# Redesigning an antibody against an RlpA family protein

The target was a septal ring lytic transglycosylase of the RlpA family from Azospirillaceae, possibly a single domain of the protein. The binder was an antibody Fv, with residues numbered sequentially along each chain.

Target sequence: MRTILAVFAVLFATFQPSVAQESQSGTVQQQGEASYFRGGQDGNTKTATGEGVDPNGNTAASRDLPLGTEATVTNKETGQSTDVRINDRGPSRDDRVIDLSKKAAEDIGMEKTGTAPVTVEADPAKQKDPRTREALEQLGEKR

Starting antibody: VH: QVQLQESGPGLVAPSQSLSITCTVSGFSLTDYSVNWVRQPPGKGLEWLGMISDDGDTSYNSALKSRLSISKDNSKSQVFLKMNSLHTDDTARYYCARSRLGFFGYWGQGTTVTVSS VL: DIVLTQSPASLSASVGETVTITCRASGNLRGRLAWYQQKQGKSPQLLVYYANVLADGVPSRFSGSGSGTQYSLKINSLQPDDFGSYYCQHKYDDIFTFGGGTKLEIK

Backbone model:
């Protein structure tokens, strides 16, 4: 015989990680793991923007940042940073926030480790495309 | 709103099995991992295991032979089973959602007492 | 196997004091460390993740620091609501590990 069925009173913690938003200056910031792609796919594979997959480009995949976003990725272990343009979607793993080109991974010193803890920052004011800026502003406001 | 709620038996005899259900709302089990954590009275937190968004499991190596975690995505439920209970398994049992490798949302927990 | 050793195991302090709790790891965590607060009779709550990032809604008097095998949680200007237990936690390869905890008591 089961002794107790507790009626659960809902208690929401005030302490929550924020993945898509941290902004005191309007900058969208994400914390998480980076991985990188090395190529090895069919040369006919296209990114979400319609570009060919290029491991030597300054590009990355993101689940949440608007396509076309220019973002800075900082490796928290090395302190090195690089700028990337978001041209694809992913990665699928729930602990990862960005999948870098091989070149971008090399720029921040993570190619030997395969992954690294990173901060990803995207400032709406620094976007060249007004539509990308507006989409990034809307992403920041939903938080 | 994200919520997790544990439901368990309260009192269980030694050598029996424990079954606890975590019912979630405000998110899909196909998007997030759920973890089980226990805390014996007056003691620290001990991670038991996880079921990932795609259904893969991992377990605390010291307890793995006695643990089973499963889920039903359509019912928004995660299940913990622990066999061959000892009095040392007396604890408050929590389920917690993880993303990015950290536990941002916790249930209230349910107390399980293992006693004759 | 990563082992997390917290110190001190317990600590008495007065309101308004500044305290530091440490978490030492048996291997390099690469900054993948979180801190939780648990008040008596309540569920744990996330304070800090990735060593030094405050969770939403956490007061700025909390701060995390450290790298490699040594990590700290600092609480400036203790408030009555800060007394309770504190845990560090690490994830590696889908295995999660907690430290043994630090109980912070009012002096």

The target site comprised strand residues Q31, G32, E33, A116 and P117, helix residue T113, and loop residues K76, E77, S92 to D95 and T115. Nothing here was measured: every structure and outcome was computed. Each round changed the best design so far, called the parent. Antibody residues are labelled heavy or light.

## Round 1: light Y50I

With light Y50I present, the antibody's hold on the target was predicted to loosen greatly. The CDR-L2 tyrosine had lain against target Q31, G32, E33 and P117 and hydrogen-bonded to E33. The variant had no reliable pose, perhaps because branched isoleucine could not cover that strand surface as a flat ring did.

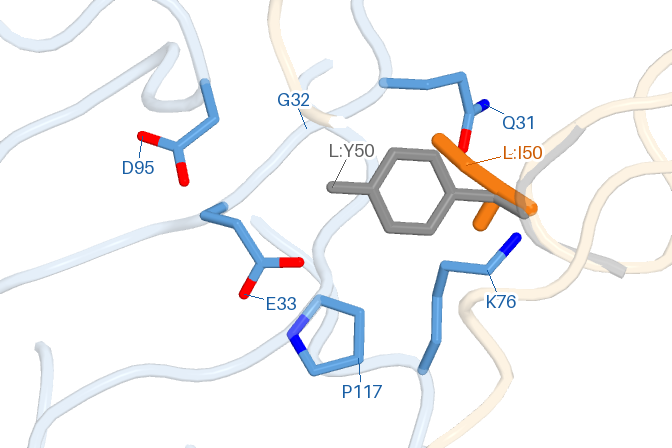
Light Y50I, laid onto the parent's pose near target Q31, G32, E33 and P117, with the old side chain gray, the new one orange and target residues blue. These views use one predicted model apiece and draw its polar contacts as dashes; the text follows the consensus of the predictions, so the two can differ.

## Round 2: light V53Y

Light V53Y was judged likely to impair engagement severely. The CDR-L2 valine had rested against target Q31, whereas the tyrosine variant could not be placed with confidence. The larger ring may have been hard to accommodate there.

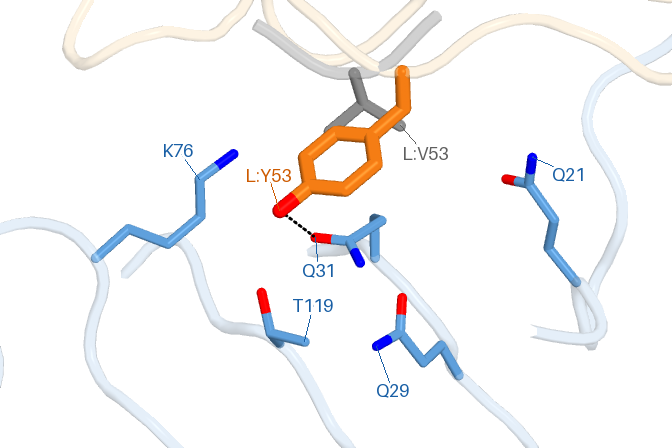
Light V53Y near target Q29, Q31 and K76.

## Round 3: light R30H

The model suggested that light R30H greatly hindered recognition. This CDR-L1 arginine had touched target E77 and T113, formed a salt bridge with E77, and hydrogen-bonded to T113 and the T115 backbone. Histidine probably could not span that network, although the lack of a dependable pose left the cause uncertain.

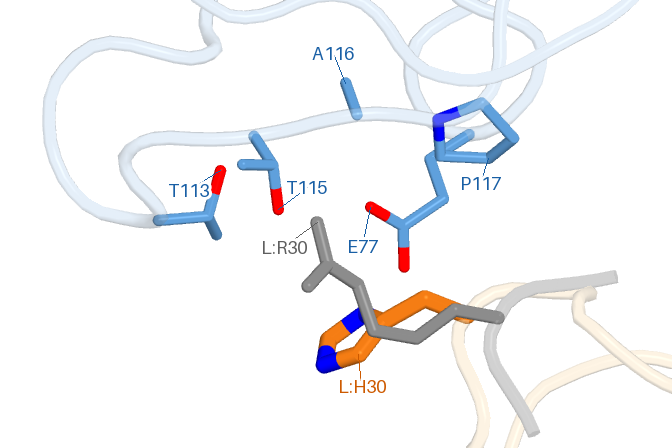
Light R30H near target E77, T113 and T115.

## Round 4: heavy Y32K

Compared with the parent, heavy Y32K was predicted to enhance affinity. The CDR-H1 tyrosine had made no steady target contact, and lysine only grazed target D94. The pose shifted: heavy S98 gained a hydrogen bond to D94, while heavy R99 and L100 gave up their packing and backbone bond to it, respectively. Heavy R99 also moved away from the like-charged target R63.

A positive charge plausibly suited this acidic loop, but the benefit may have come mostly from the rearrangement. The variant became the parent.

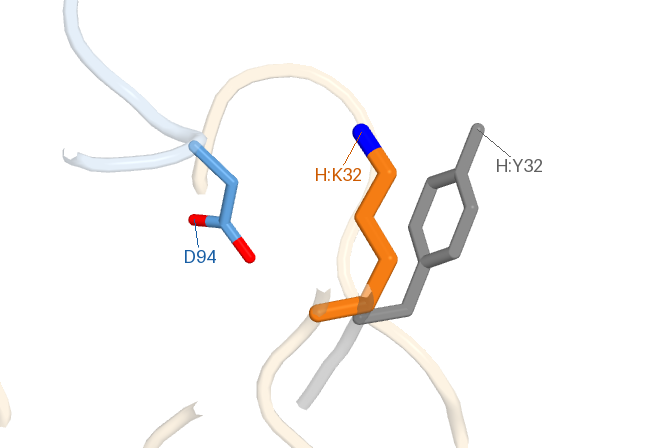
Heavy Y32K beside target D94.

## Round 5: heavy L100T

One would expect the heavy L100T variant to bind more tightly than its parent. In CDR-H3, leucine had by now only brushed target Q31, D94, D95 and V97, and threonine brushed Q31 alone. The pose shifted again, bringing light D94 near target D95, a like-charge pairing that should be unfavorable. The contacts therefore did not explain the gain. The change was carried forward.

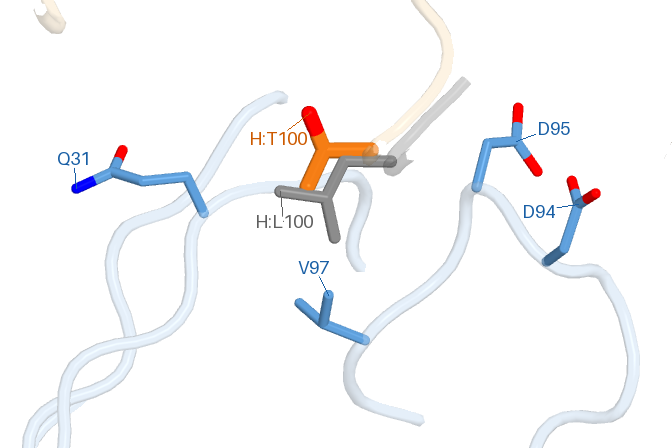
Heavy L100T near target Q31, D94, D95 and V97.

## Round 6: heavy T100Y + light V53H

With heavy T100Y + light V53H in place, the hold was predicted to loosen. Heavy Y100 lost threonine's faint contact with target Q31. Light H53 still leaned on Q31 and added hydrogen bonds to it and to target K76, but light K91 stopped packing against target D95. New hydrogen bonds thus did not guarantee improvement. Neither change could be blamed alone, and the parent stayed.

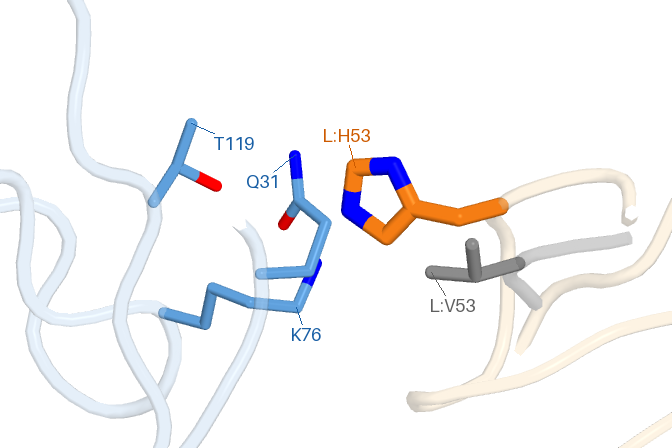
Light V53H, one of the paired changes, near target Q31 and K76.

## Round 7: heavy S33G + light R30M

Taking on heavy S33G + light R30M was expected to impair engagement. Heavy S33 in CDR-H1 had hydrogen-bonded to target D94 through both backbone and side chain, while glycine scarcely reached it. Light M30 still touched target E77 but lost the salt bridge and the contacts with T113 and T115.

In the shifted pose, the bonds from heavy S98 to D94 and light R32 to T115 also disappeared. Gains elsewhere, including a salt bridge from light K91 to target E33, apparently did not compensate. The two changes could not be separated.

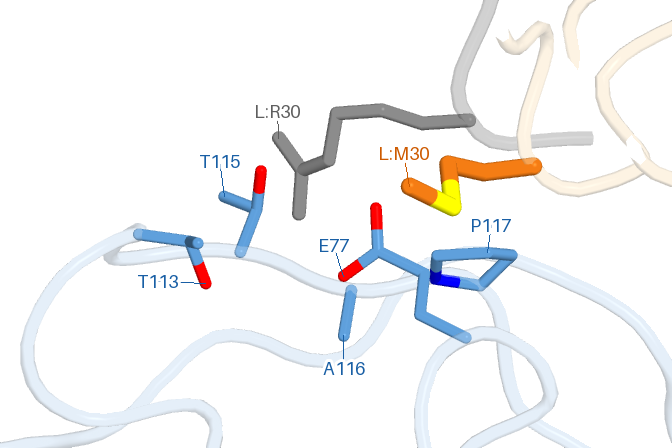
Light R30M, one of the paired changes, near target E77, T113 and T115.

## Round 8: light R32H + light V53N

The model suggested that light R32H + light V53N severely hindered recognition. Light R32 in CDR-L1 had lain against target E33, formed a salt bridge with it and hydrogen-bonded to T115, while light V53 had touched Q31. No trustworthy pose emerged. Shorter, mostly neutral histidine would be a poor partner for E33, but the asparagine could also have contributed.

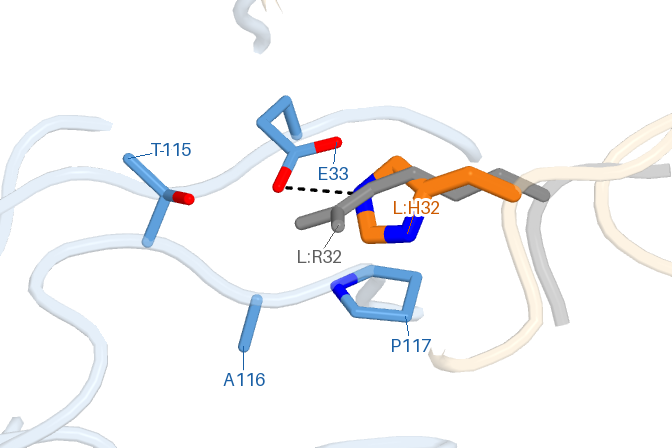
Light R32H, one of the paired changes, near target E33, T115 and P117.

## Round 9: light R30N

Relative to the parent, light R30N was predicted to reduce affinity. Asparagine touched and hydrogen-bonded to target E77 but reached neither T113 nor T115. As the pose moved, light R32 formed a salt bridge with E77 and lost its own bond to T115, while light K91 paired with target E33 and stopped packing on D95. Attending to E77 was apparently not enough to offset those losses.

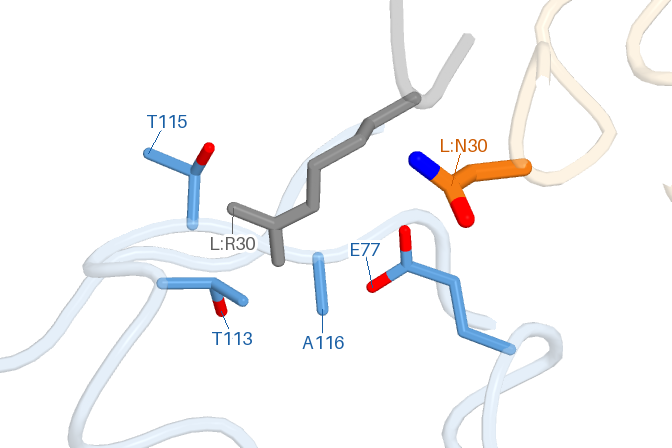
Light R30N near target E77, T113 and T115.

## Round 10: light R30K

One would expect the light R30K variant to bind more weakly. Lysine preserved the packing and salt bridge with target E77 but lost arginine's contact with T113 and its bond to the T115 backbone. Light Y50 gained a backbone hydrogen bond to target K76. The result suggested that positive charge alone did not account for arginine's contribution, so the parent was kept.

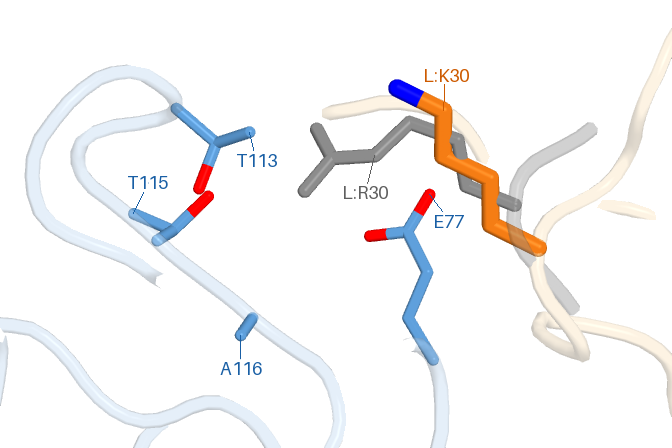
Light R30K near target E77, T113 and T115.

## Round 11: light Y50F

With light Y50F present, the hold was predicted to slacken. Phenylalanine still covered target G32, E33 and P117 but lost the Q31 contact and, lacking a hydroxyl, the hydrogen bond to E33. Alongside the heavier loss with isoleucine, this suggested that both ring and hydroxyl contributed.

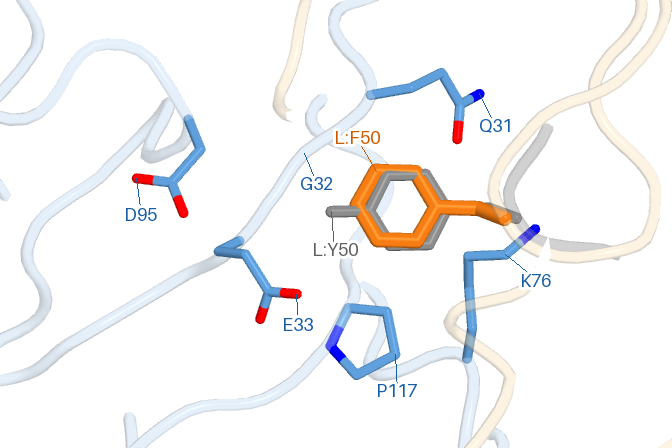
Light Y50F near target Q31, G32, E33 and P117.

## Round 12: light R32K

Light R32K was judged likely to impair engagement greatly. Lysine still touched target E33 but made neither the salt bridge nor the hydrogen bond to T115. Light Y49 also left target Q31, though light Y50 gained a backbone bond to K76. Since the charge was unchanged, the reach and geometry of arginine's guanidinium group probably mattered, which would also fit the histidine result.

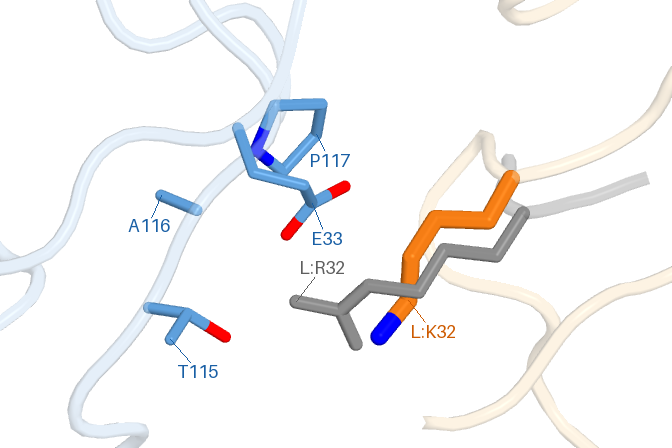
Light R32K near target E33, T115 and P117.

## Round 13: heavy S98L

The model suggested that heavy S98L hindered recognition. The CDR-H3 serine had hydrogen-bonded to target D94, whereas leucine only skimmed D94 and D95. The pose shifted, removing the packing of light K91 on D95 along with the like-charge approach of light D94. A small hydroxyl seemed to suit this acidic loop better than a bulky hydrocarbon.

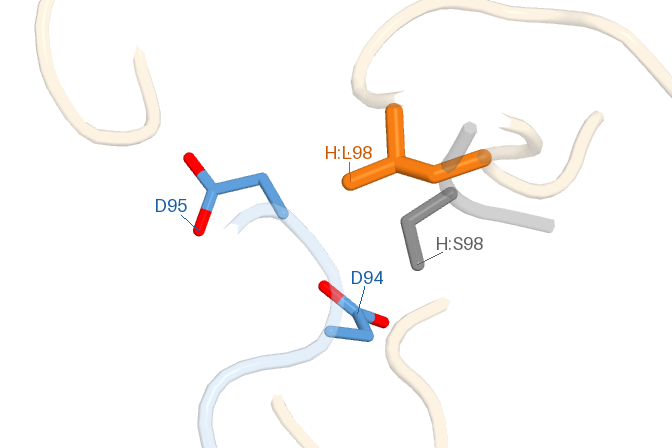
Heavy S98L near target D94 and D95.

## Round 14: heavy D53N + light G31M

Compared with the parent, heavy D53N + light G31M was predicted to enhance affinity. In CDR-H2, the aspartate had only grazed target S92 and D94. Asparagine hydrogen-bonded to the S92 backbone and removed a negative charge near D94. In CDR-L1, glycine had made no steady contact, while methionine settled against target K76, plausibly along its hydrocarbon stem. Either change or both could have helped, and both were carried forward.

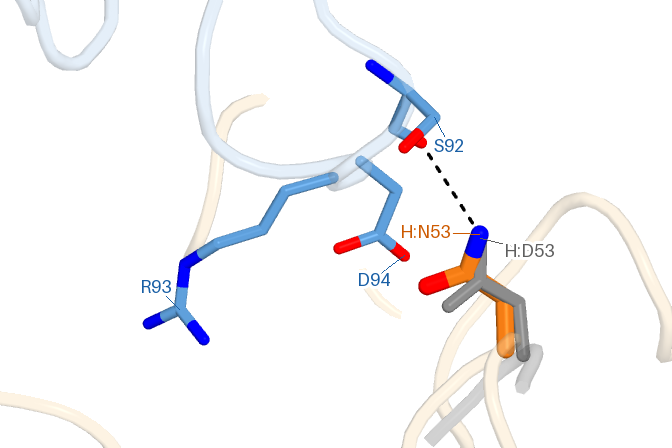
Heavy D53N, one of the paired changes, near target S92, R93 and D94.

## Round 15: light R30E

One would expect the light R30E variant to bind about as tightly as its parent. Glutamate still touched target E77, but like charges replaced the salt bridge, and the bonds to T113 and T115 vanished. Meanwhile, light N28 hydrogen-bonded to E77, light R32 met target P117, and light D93 formed a salt bridge with target R93.

These gains may have offset the losses. Arginine was therefore not indispensable, at least in this newer parent, but it was retained.

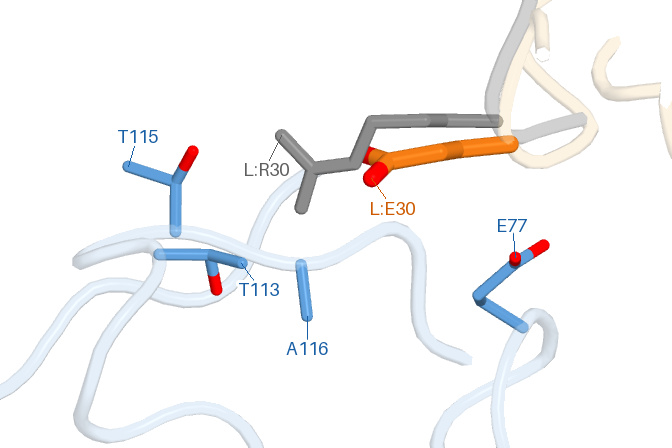
Light R30E near target E77, T113 and T115.

## The final design

The best design came from round 14 and carried heavy Y32K + L100T + D53N with light G31M. It was predicted to bind far better than the starting antibody, with a confidently modelled interface.

Final antibody: VH: QVQLQESGPGLVAPSQSLSITCTVSGFSLTDKSVNWVRQPPGKGLEWLGMISNDGDTSYNSALKSRLSISKDNSKSQVFLKMNSLHTDDTARYYCARSRTGFFGYWGQGTTVTVSS VL: DIVLTQSPASLSASVGETVTITCRASGNLRMRLAWYQQKQGKSPQLLVYYANVLADGVPSRFSGSGSGTQYSLKINSLQPDDFGSYYCQHKYDDIFTFGGGTKLEIK

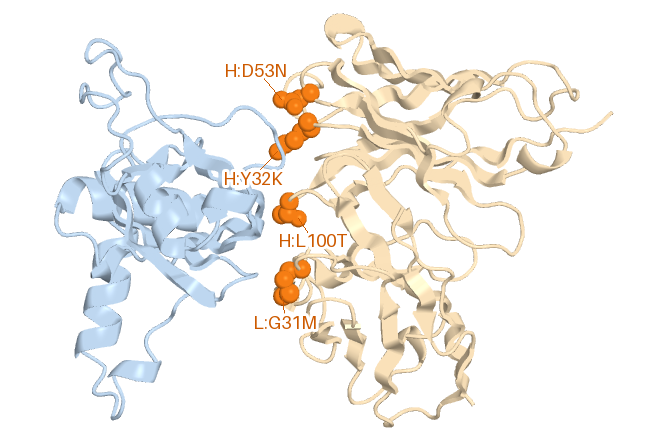
The whole final complex, with the target pale blue, the antibody pale orange and side chains that differ from the start as orange spheres.

## What the target wants from a binder

On the strand surface, the predictions favored tyrosine at light 50, covering target Q31 to E33 and P117 while hydrogen-bonding to E33. They also favored arginine at light 32 to pair with E33, and compact valine at light 53 against Q31. Light K91 bridged target E33 and D95 in the final model, though it was never varied.

Around target S92 to D95, they favored small polar partners: serines at heavy 33 and 98 and asparagine at heavy 53, with only serine 98 tested alone. Lysine at heavy 32 and threonine at heavy 100 probably helped indirectly. Near target K76 and E77, methionine at light 31 added contact, and arginine at light 30 was never bettered, although glutamate matched it in the last parent.

The predictions argued against swapping either light-chain arginine for lysine, removing the ring or hydroxyl at light 50, and placing bulky side chains at light 53 or heavy 98.